Substitutions in a nanobody designed against an Achromobacter Hpt domain-containing protein

The starting design is a 118-residue nanobody modelled against a mostly helical surface of an Achromobacter Hpt domain-containing protein. All structures and binding outcomes here are computed, not measured.

Target sequence: LGRTLSELTGIAWESPAATGSAEDLKDGQAILDALRQTFLQSCKASLETLRHAQAQGDTAQLLAELHSLGGALNVFRVHDVARDCSELDQAVRQTGIAANAAAIDRLCDALRQMEQHLPPGT

Starting nanobody: EVQLVESGGGLVQPGGSLRLSCAASDYIEGFAYLGWYRQAPGKGREFVAAIFFNVPPDYADSVKGRFTISRDNSKNTVYLQMNSLRAEDTAVYYCAAIRLSDPPRLYWGQGTQVTVSS

Computed backbone of the complex, before any changes:
Amino acid sequence: LGRTLSELTGIAWESPAATGSAEDLKDGQAILDALRQTFLQSCKASLETLRHAQAQGDTAQLLAELHSLGGALNVFRVHDVARDCSELDQAVRQTGIAANAAAIDRLCDALRQMEQHLPPGT
Amino acid sequence: EVQLVESGGGLVQPGGSLRLSCAASDYIEGFAYLGWYRQAPGKGREFVAAIFFNVPPDYADSVKGRFTISRDNSKNTVYLQMNSLRAEDTAVYYCAAIRLSDPPRLYWGQGTQVTVSS
């Protein structure tokens, strides 16, 4: 059902490999935590942008967001979803937003699952 | 193994400017995080500025509007342009980077001293 962020990314988020002092390791974990939060917030923002572009029929905005999102997903090793972004980009270019509504909904569901890992207060 | 080497520190008067450089021994396009931290004597290391992949740079409140982080991928270098320097900016400045491997790899530079003194 719901997958952990570690399962989705293939990244062990709790113990970065670092050399140096105990302070370096603690500061490194804080940086990794911030990076994780930034990624999840970016997924939330992408979800909102995709839904807005779909509702407005704004093909240009939707395609730009798919490109930006696909890049971020690859950096964070969510390669399956990044590939879905690329395939959806091609499909929307060929047949438009309305013909691809189900694929857009599935992508948004995947982003929503990642968003669920954000801490409270978002 | 990635090496990060900072340079550009020095002595400068209040109101002056410095540009710090952080040269990486590998391509910086592959890093999800590139950032600057600083540590003043007797204090903990504090965040200054960072570039997260695909989002606008982030800055500590104390440096917003005065410092600019940037990168040049062709030179594998991250920069920190520091303007309107103040005495409280005196610190050793460290470059940090994260490569998202399994486990994630964190790299720190050795630091460069910035001293703001009249």

Numbering is sequential along each chain, not an antibody scheme. All three binder CDRs converge on target L35, and CDR3 also reaches the target segment from I11 to A18. In the framework, Y37 and W108 rest on target I31, while R45 forms salt bridges with target D24 and D27. Each mutant derives from the best binder so far, the parent sequence, which stays unchanged unless stated.

(1) A32→P alters a CDR1 contact with target L35, and P103→G a CDR3 residue grazing target S15 and A17. The mutant is predicted to perform worse than the parent sequence. P32 adds target V75 and F76, but binder L100 loses target L35 and binder R105 loses target A17, possibly because the loops shift.

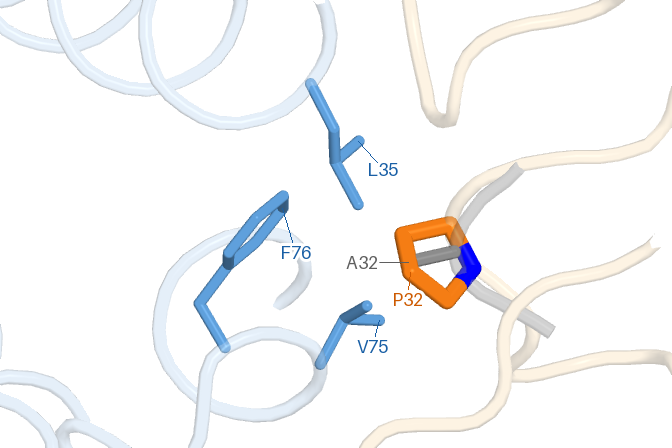
A32→P beside target L35, V75 and F76, with the old side chain gray, the new one orange and target residues blue. Dashes in these pictures mark polar contacts in a single prediction; the text follows the consensus of the predictions, so the two can differ.

(2) P104→Y and L106→Q replace CDR3 residues that touch target L32 and G28, respectively, and both form backbone hydrogen bonds with target A17. The nanobody ends up a far weaker predicted binder. No reliable pose emerges, so contacts cannot explain the loss.

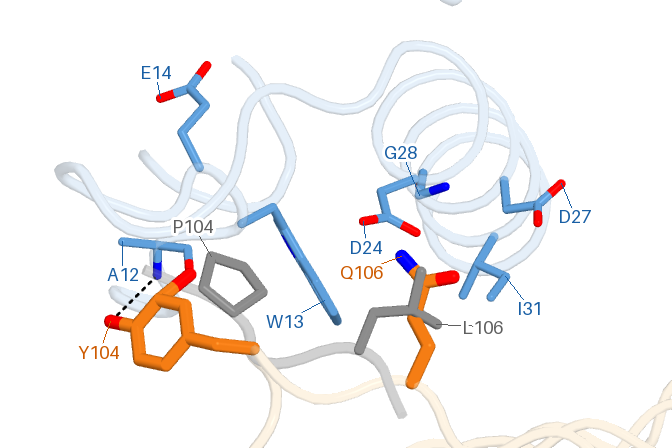
P104→Y and L106→Q with target A12, W13, G28 and I31.

(3) I98→V, R105→L and L106→F alter CDR3, where I98 touches target I31, L32 and L35, R105 meets target A17, and L106 lies against target A18 and G28. Predicted binding improves, and this becomes the parent sequence. F106 covers target A17, G28, I31 and L32, and binder R45 gains target E23, although the hydrogen bonds to target A17 disappear. The ring may suit the space over the target glycine, but no substitution is isolated.

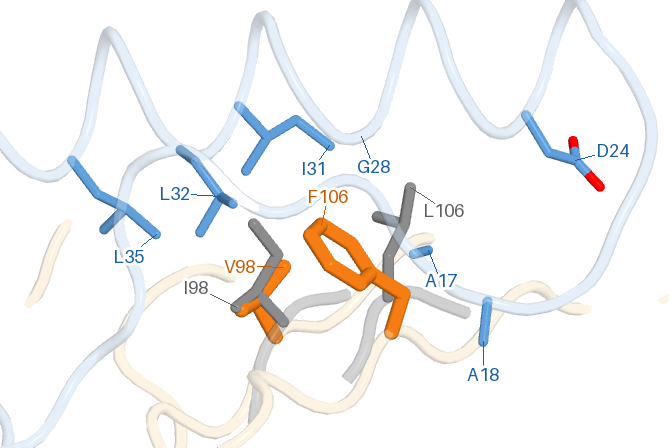
L106→F and I98→V with target G28, I31, L32 and L35.

(4) N54→G removes a CDR2 side chain hydrogen-bonded to target S42 and S68, while L100→I reshapes a CDR3 contact with target I11 and F76. Modelled binding deteriorates. I100 touches target I11, W13, F76 and R77 without leucine's backbone hydrogen bond to R77, and G54 has no lasting partner. Lost hydrogen bonding is a plausible cause.

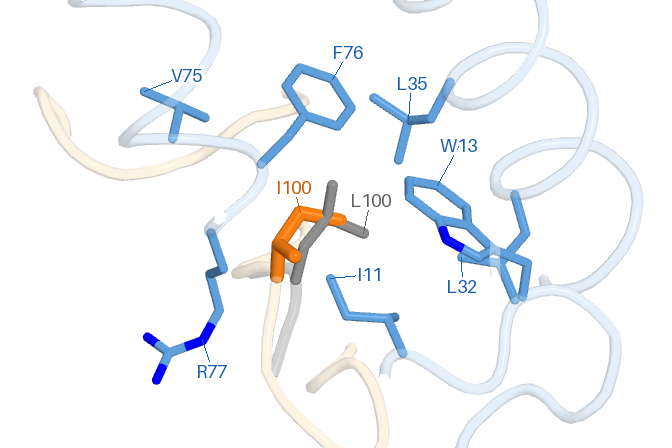
L100→I with target I11, W13, F76 and R77.

(5) In CDR1, G30→I changes a residue without stable contacts, and Y33→L replaces a ring lying on target I31 and L35. The expected result is a loss in affinity. I30 gains nothing and L33 keeps only target L35, suggesting poorer coverage of the helix.

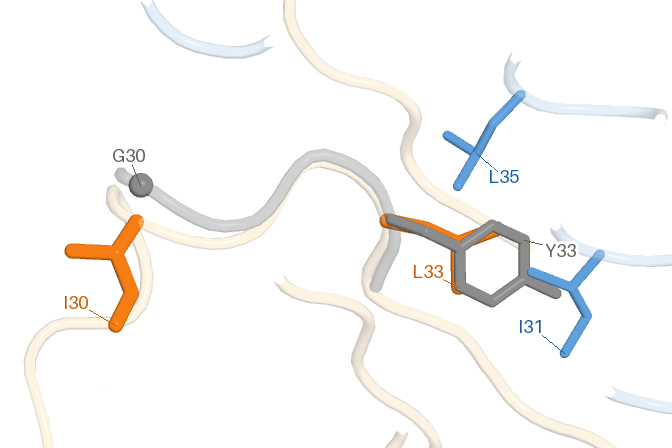
Y33→L and G30→I with target I31 and L35.

(6) G30→E, F53→D and L100→S change that glycine, a CDR2 ring contacting target T38, F39, S42, A72 and F76, and the leucine on target I11 and F76. The mutant performs far worse in the prediction. It has no dependable pose; polar groups probably suit this largely nonpolar surface poorly.

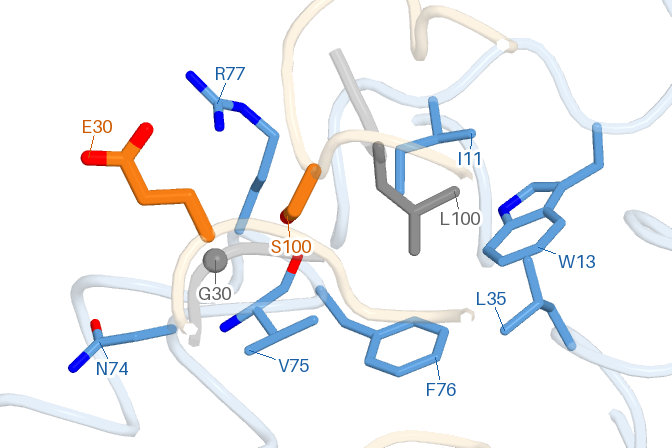
L100→S and G30→E, overlaid on the parent pose, with target I11, V75 and F76.

(7) L100→I and S101→R change neighbours near target R77, and F106→L removes the ring covering target A17, G28, I31 and L32. The nanobody is predicted to bind much like the parent sequence. I100 meets target W13, F76 and R77, R101 brings like charge near target R77, and L106 only skims the helix. These contacts do not explain the tolerance, which cautions against crediting F106 alone for mutant 3.

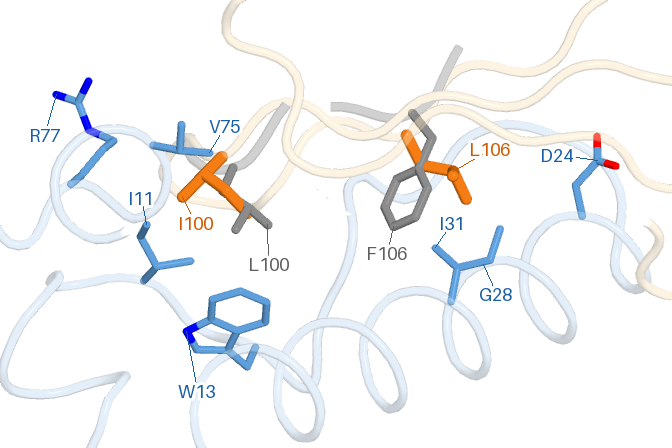
L100→I and F106→L with target W13, G28, I31 and R77.

(8) L100→V shortens the side chain on target I11 and F76, and P104→A replaces the proline on target L32. Computed binding is greatly reduced. The pose is uncertain, though less nonpolar bulk and a looser CDR3 could both contribute.

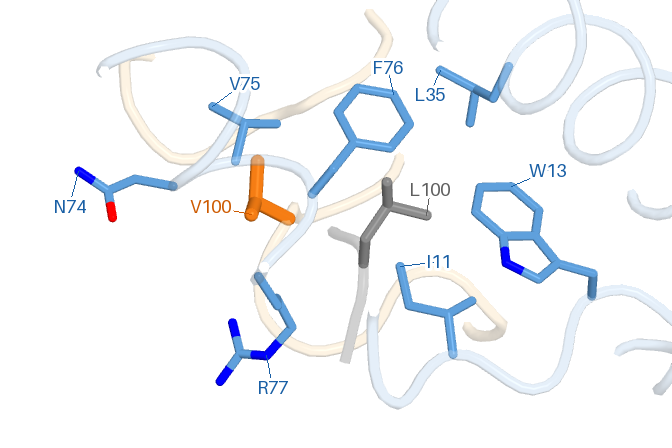
L100→V, overlaid on the parent pose, with target I11, L35 and F76.

(9) L100→F enlarges the same leucine, and D102→G removes an acid that grazes target G10. Modelled binding improves, and both substitutions enter the parent sequence. F100 spans target I11, W13, L32, L35, F76 and R77, and binder P104 gains target P16. The ring probably fills this hydrophobic site better, although glycine may also help the loop settle.

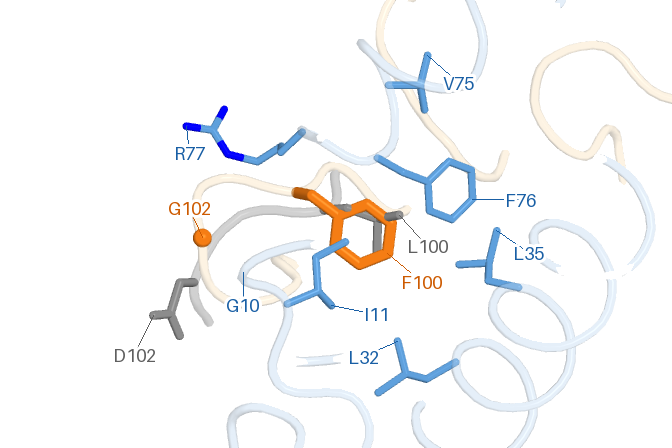
L100→F and D102→G with target G10, I11, L32, L35 and F76.

(10) F31→L changes a CDR1 residue brushing target V75, F100→I replaces the newly added ring, and P104→A the proline on target P16 and L32. The prediction is a loss in affinity. L31 still brushes target V75, but I100 loses target W13, L32 and L35, and A104 scarcely reaches target L32. Thinner CDR3 packing is the likely reason.

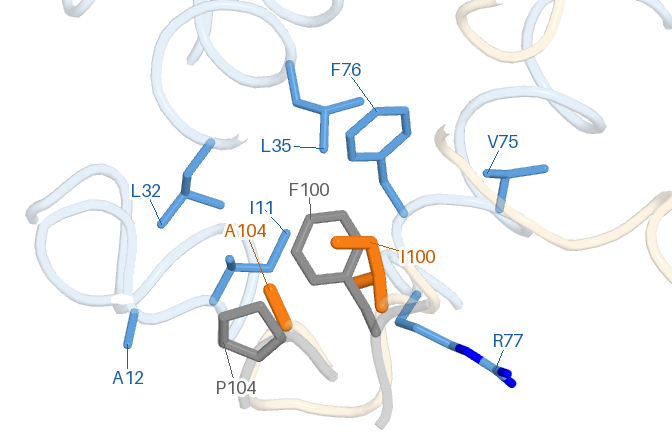
F100→I and P104→A with target I11, L32, L35 and F76.

(11) F100→I and F106→L remove the ring reaching target L32 and L35 and the ring on target G28 and I31. The mutant is computed to perform worse than the parent sequence. I100 keeps only target I11, F76 and R77, and L106 makes glancing contact. Since both residues are tolerated in mutant 7, losing F100 probably matters more.

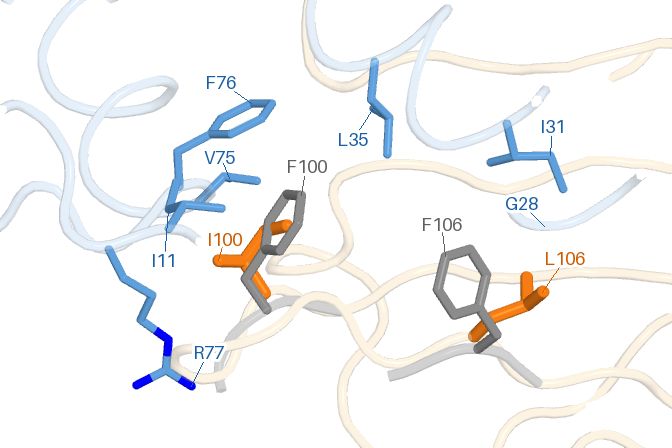
F100→I and F106→L with target I11, G28, I31 and F76.

(12) F53→Y adds a hydroxyl to the ring among target T38, F39, S42, A72 and F76, while F106→M replaces the ring on target G28 and I31. The nanobody becomes a far weaker binder in the model. Y53 shifts to target G71, A72 and V75, M106 keeps only target I31, and framework hydrogen bonds to target E23 vanish. The hydroxyl may not fit the original site.

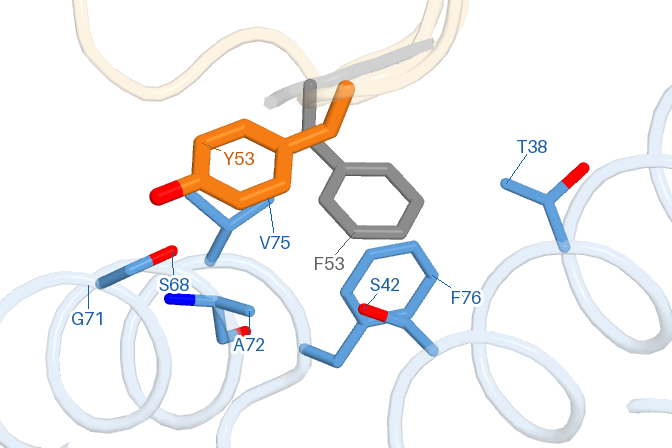
F53→Y with target T38, G71, A72 and V75.

(13) P56→K and P57→T replace two CDR2 prolines that lack persistent target contacts. Predicted binding is improved, and the pair is carried forward. K56 only brushes target T38 and Q41, and T57 gains no partner. Contacts explain little, though removing the prolines may relax the loop.

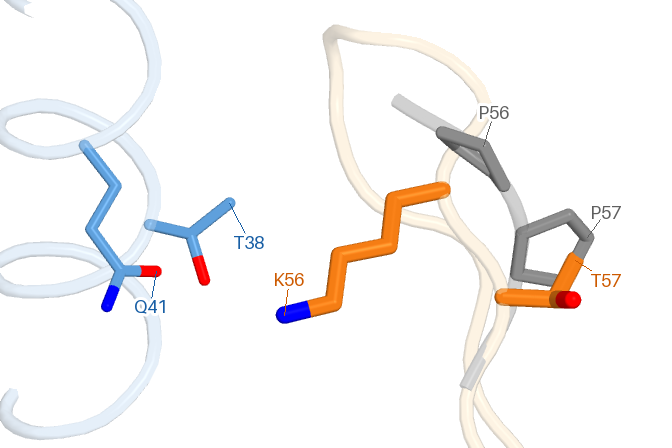
P56→K and P57→T with target T38 and Q41.

(14) S101→G removes a side chain grazing target R77, and P104→E replaces the proline on target L32. Modelled binding holds steady. E104 makes no stable contact, but binder L105 picks up target L32 and binder F106 reaches target P16, which may compensate.

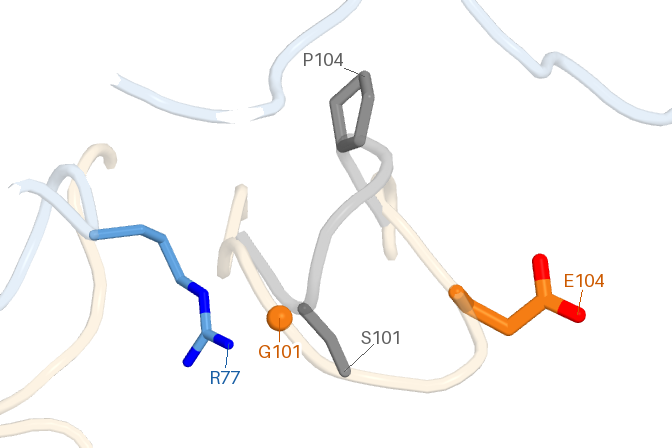
P104→E and S101→G with target R77, the parent overlaid on the new pose.

(15) Y33→F removes the hydroxyl from the ring on target I31 and L35, and G102→K adds a side chain near target G10, I11 and R77. The expected result is a large loss in affinity. F33 keeps both partners and K102 meets target G10, so contacts reveal little. The hydroxyl or the glycine's flexibility may matter.

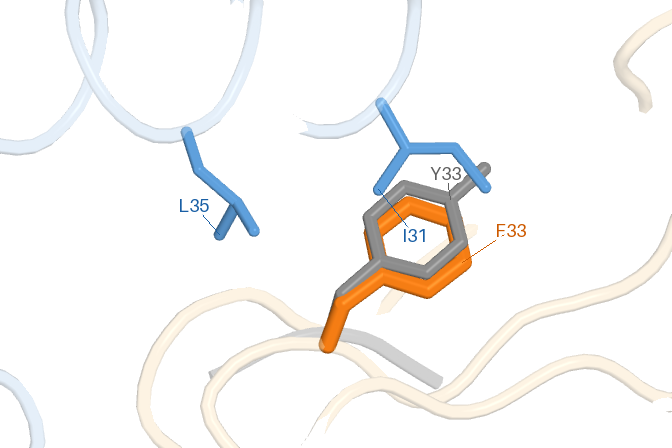
Y33→F with target I31 and L35.

(16) F52→V and F53→L shrink CDR2 rings that together cover target residues from A34 to S42, while S101→V alters a light contact with target R77. The mutant is predicted to perform far worse. V52 loses target A34, and L53 loses target S42 and A72 while gaining L35. The smaller side chains probably fill this surface less well.

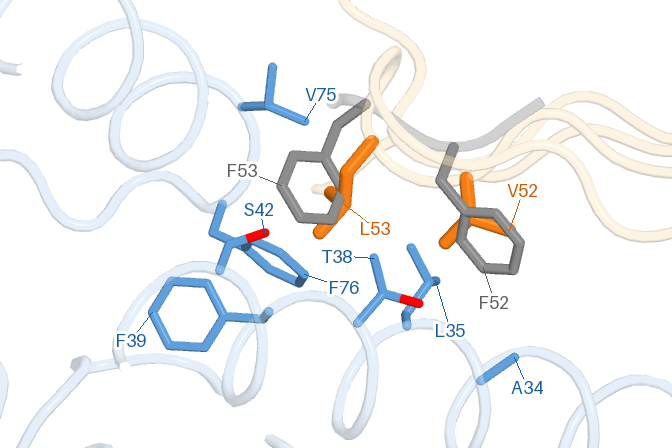
F53→L and F52→V with target A34, T38, F39 and S42.

(17) Y33→F and F53→L together alter the ring on target I31 and L35 and the ring between target F39 and A72. The nanobody ends up a far weaker predicted binder. F33 retains its contacts, whereas L53 trades target F39, S42 and A72 for V75. That suggests poorer packing, although the missing hydroxyl, shared with mutant 15, may contribute.

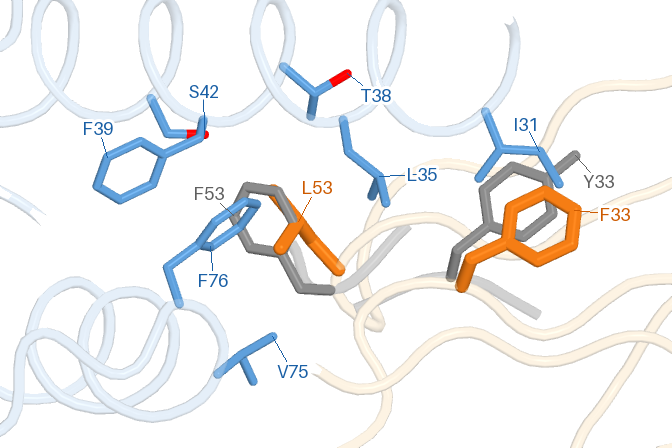
F53→L and Y33→F with target I31, L35, F39 and F76.

(18) Y33→V removes the ring on target I31 and L35, and P104→R puts a charge in place of the proline on target L32. Computed binding is sharply reduced. No trustworthy pose is available, but lost hydrophobic cover is a plausible cause.

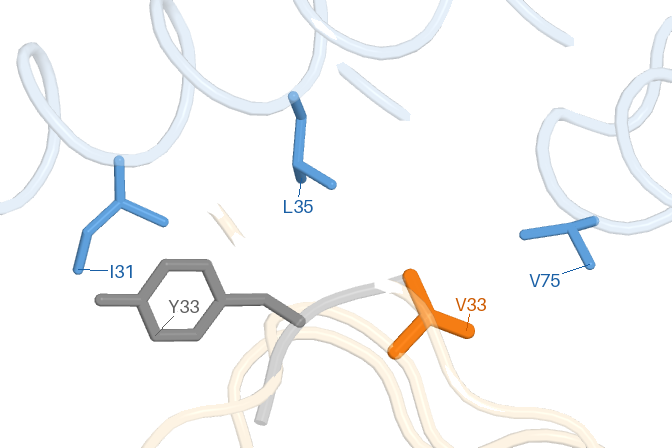
Y33→V with target I31, L35 and V75.

The best design is mutant 13, which is predicted to bind far better than the start and has a confidently modelled interface. It carries P56→K, P57→T, I98→V, L100→F, D102→G, R105→L and L106→F.

Final nanobody: EVQLVESGGGLVQPGGSLRLSCAASDYIEGFAYLGWYRQAPGKGREFVAAIFFNVKTDYADSVKGRFTISRDNSKNTVYLQMNSLRAEDTAVYYCAAVRFSGPPLFYWGQGTQVTVSS

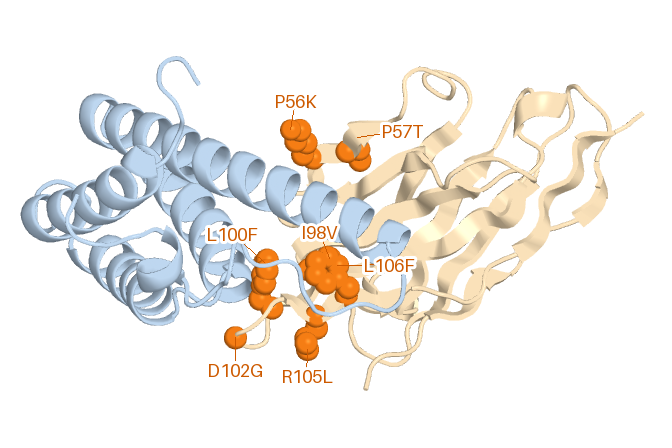
The final complex, with the target pale blue, the binder pale orange and side chains that differ from the start as orange spheres.

The predictions favor aromatic coverage of this target's nonpolar helical face. Binder Y33 and F52 lie on target L35, F53 bridges target F39 and A72, and F100 links target I11, L35 and F76. Binder F106 covers target G28 and I31, although leucine is tolerated there in one combination. At the acidic edge, the positive charge of framework R45 pairs with target D24 and D27, beside binder Y37 and W108. The favored loops carry K56, T57 and G102, perhaps for backbone freedom more than contact.

The predictions disfavor mutants that replace Y33, even with phenylalanine, put leucine, tyrosine or aspartate at binder position 53, or shrink F52 or F100. Replacing binder P104 usually accompanies a loss, with glutamate the exception. Because every mutant combines substitutions, these preferences for individual positions remain inferences.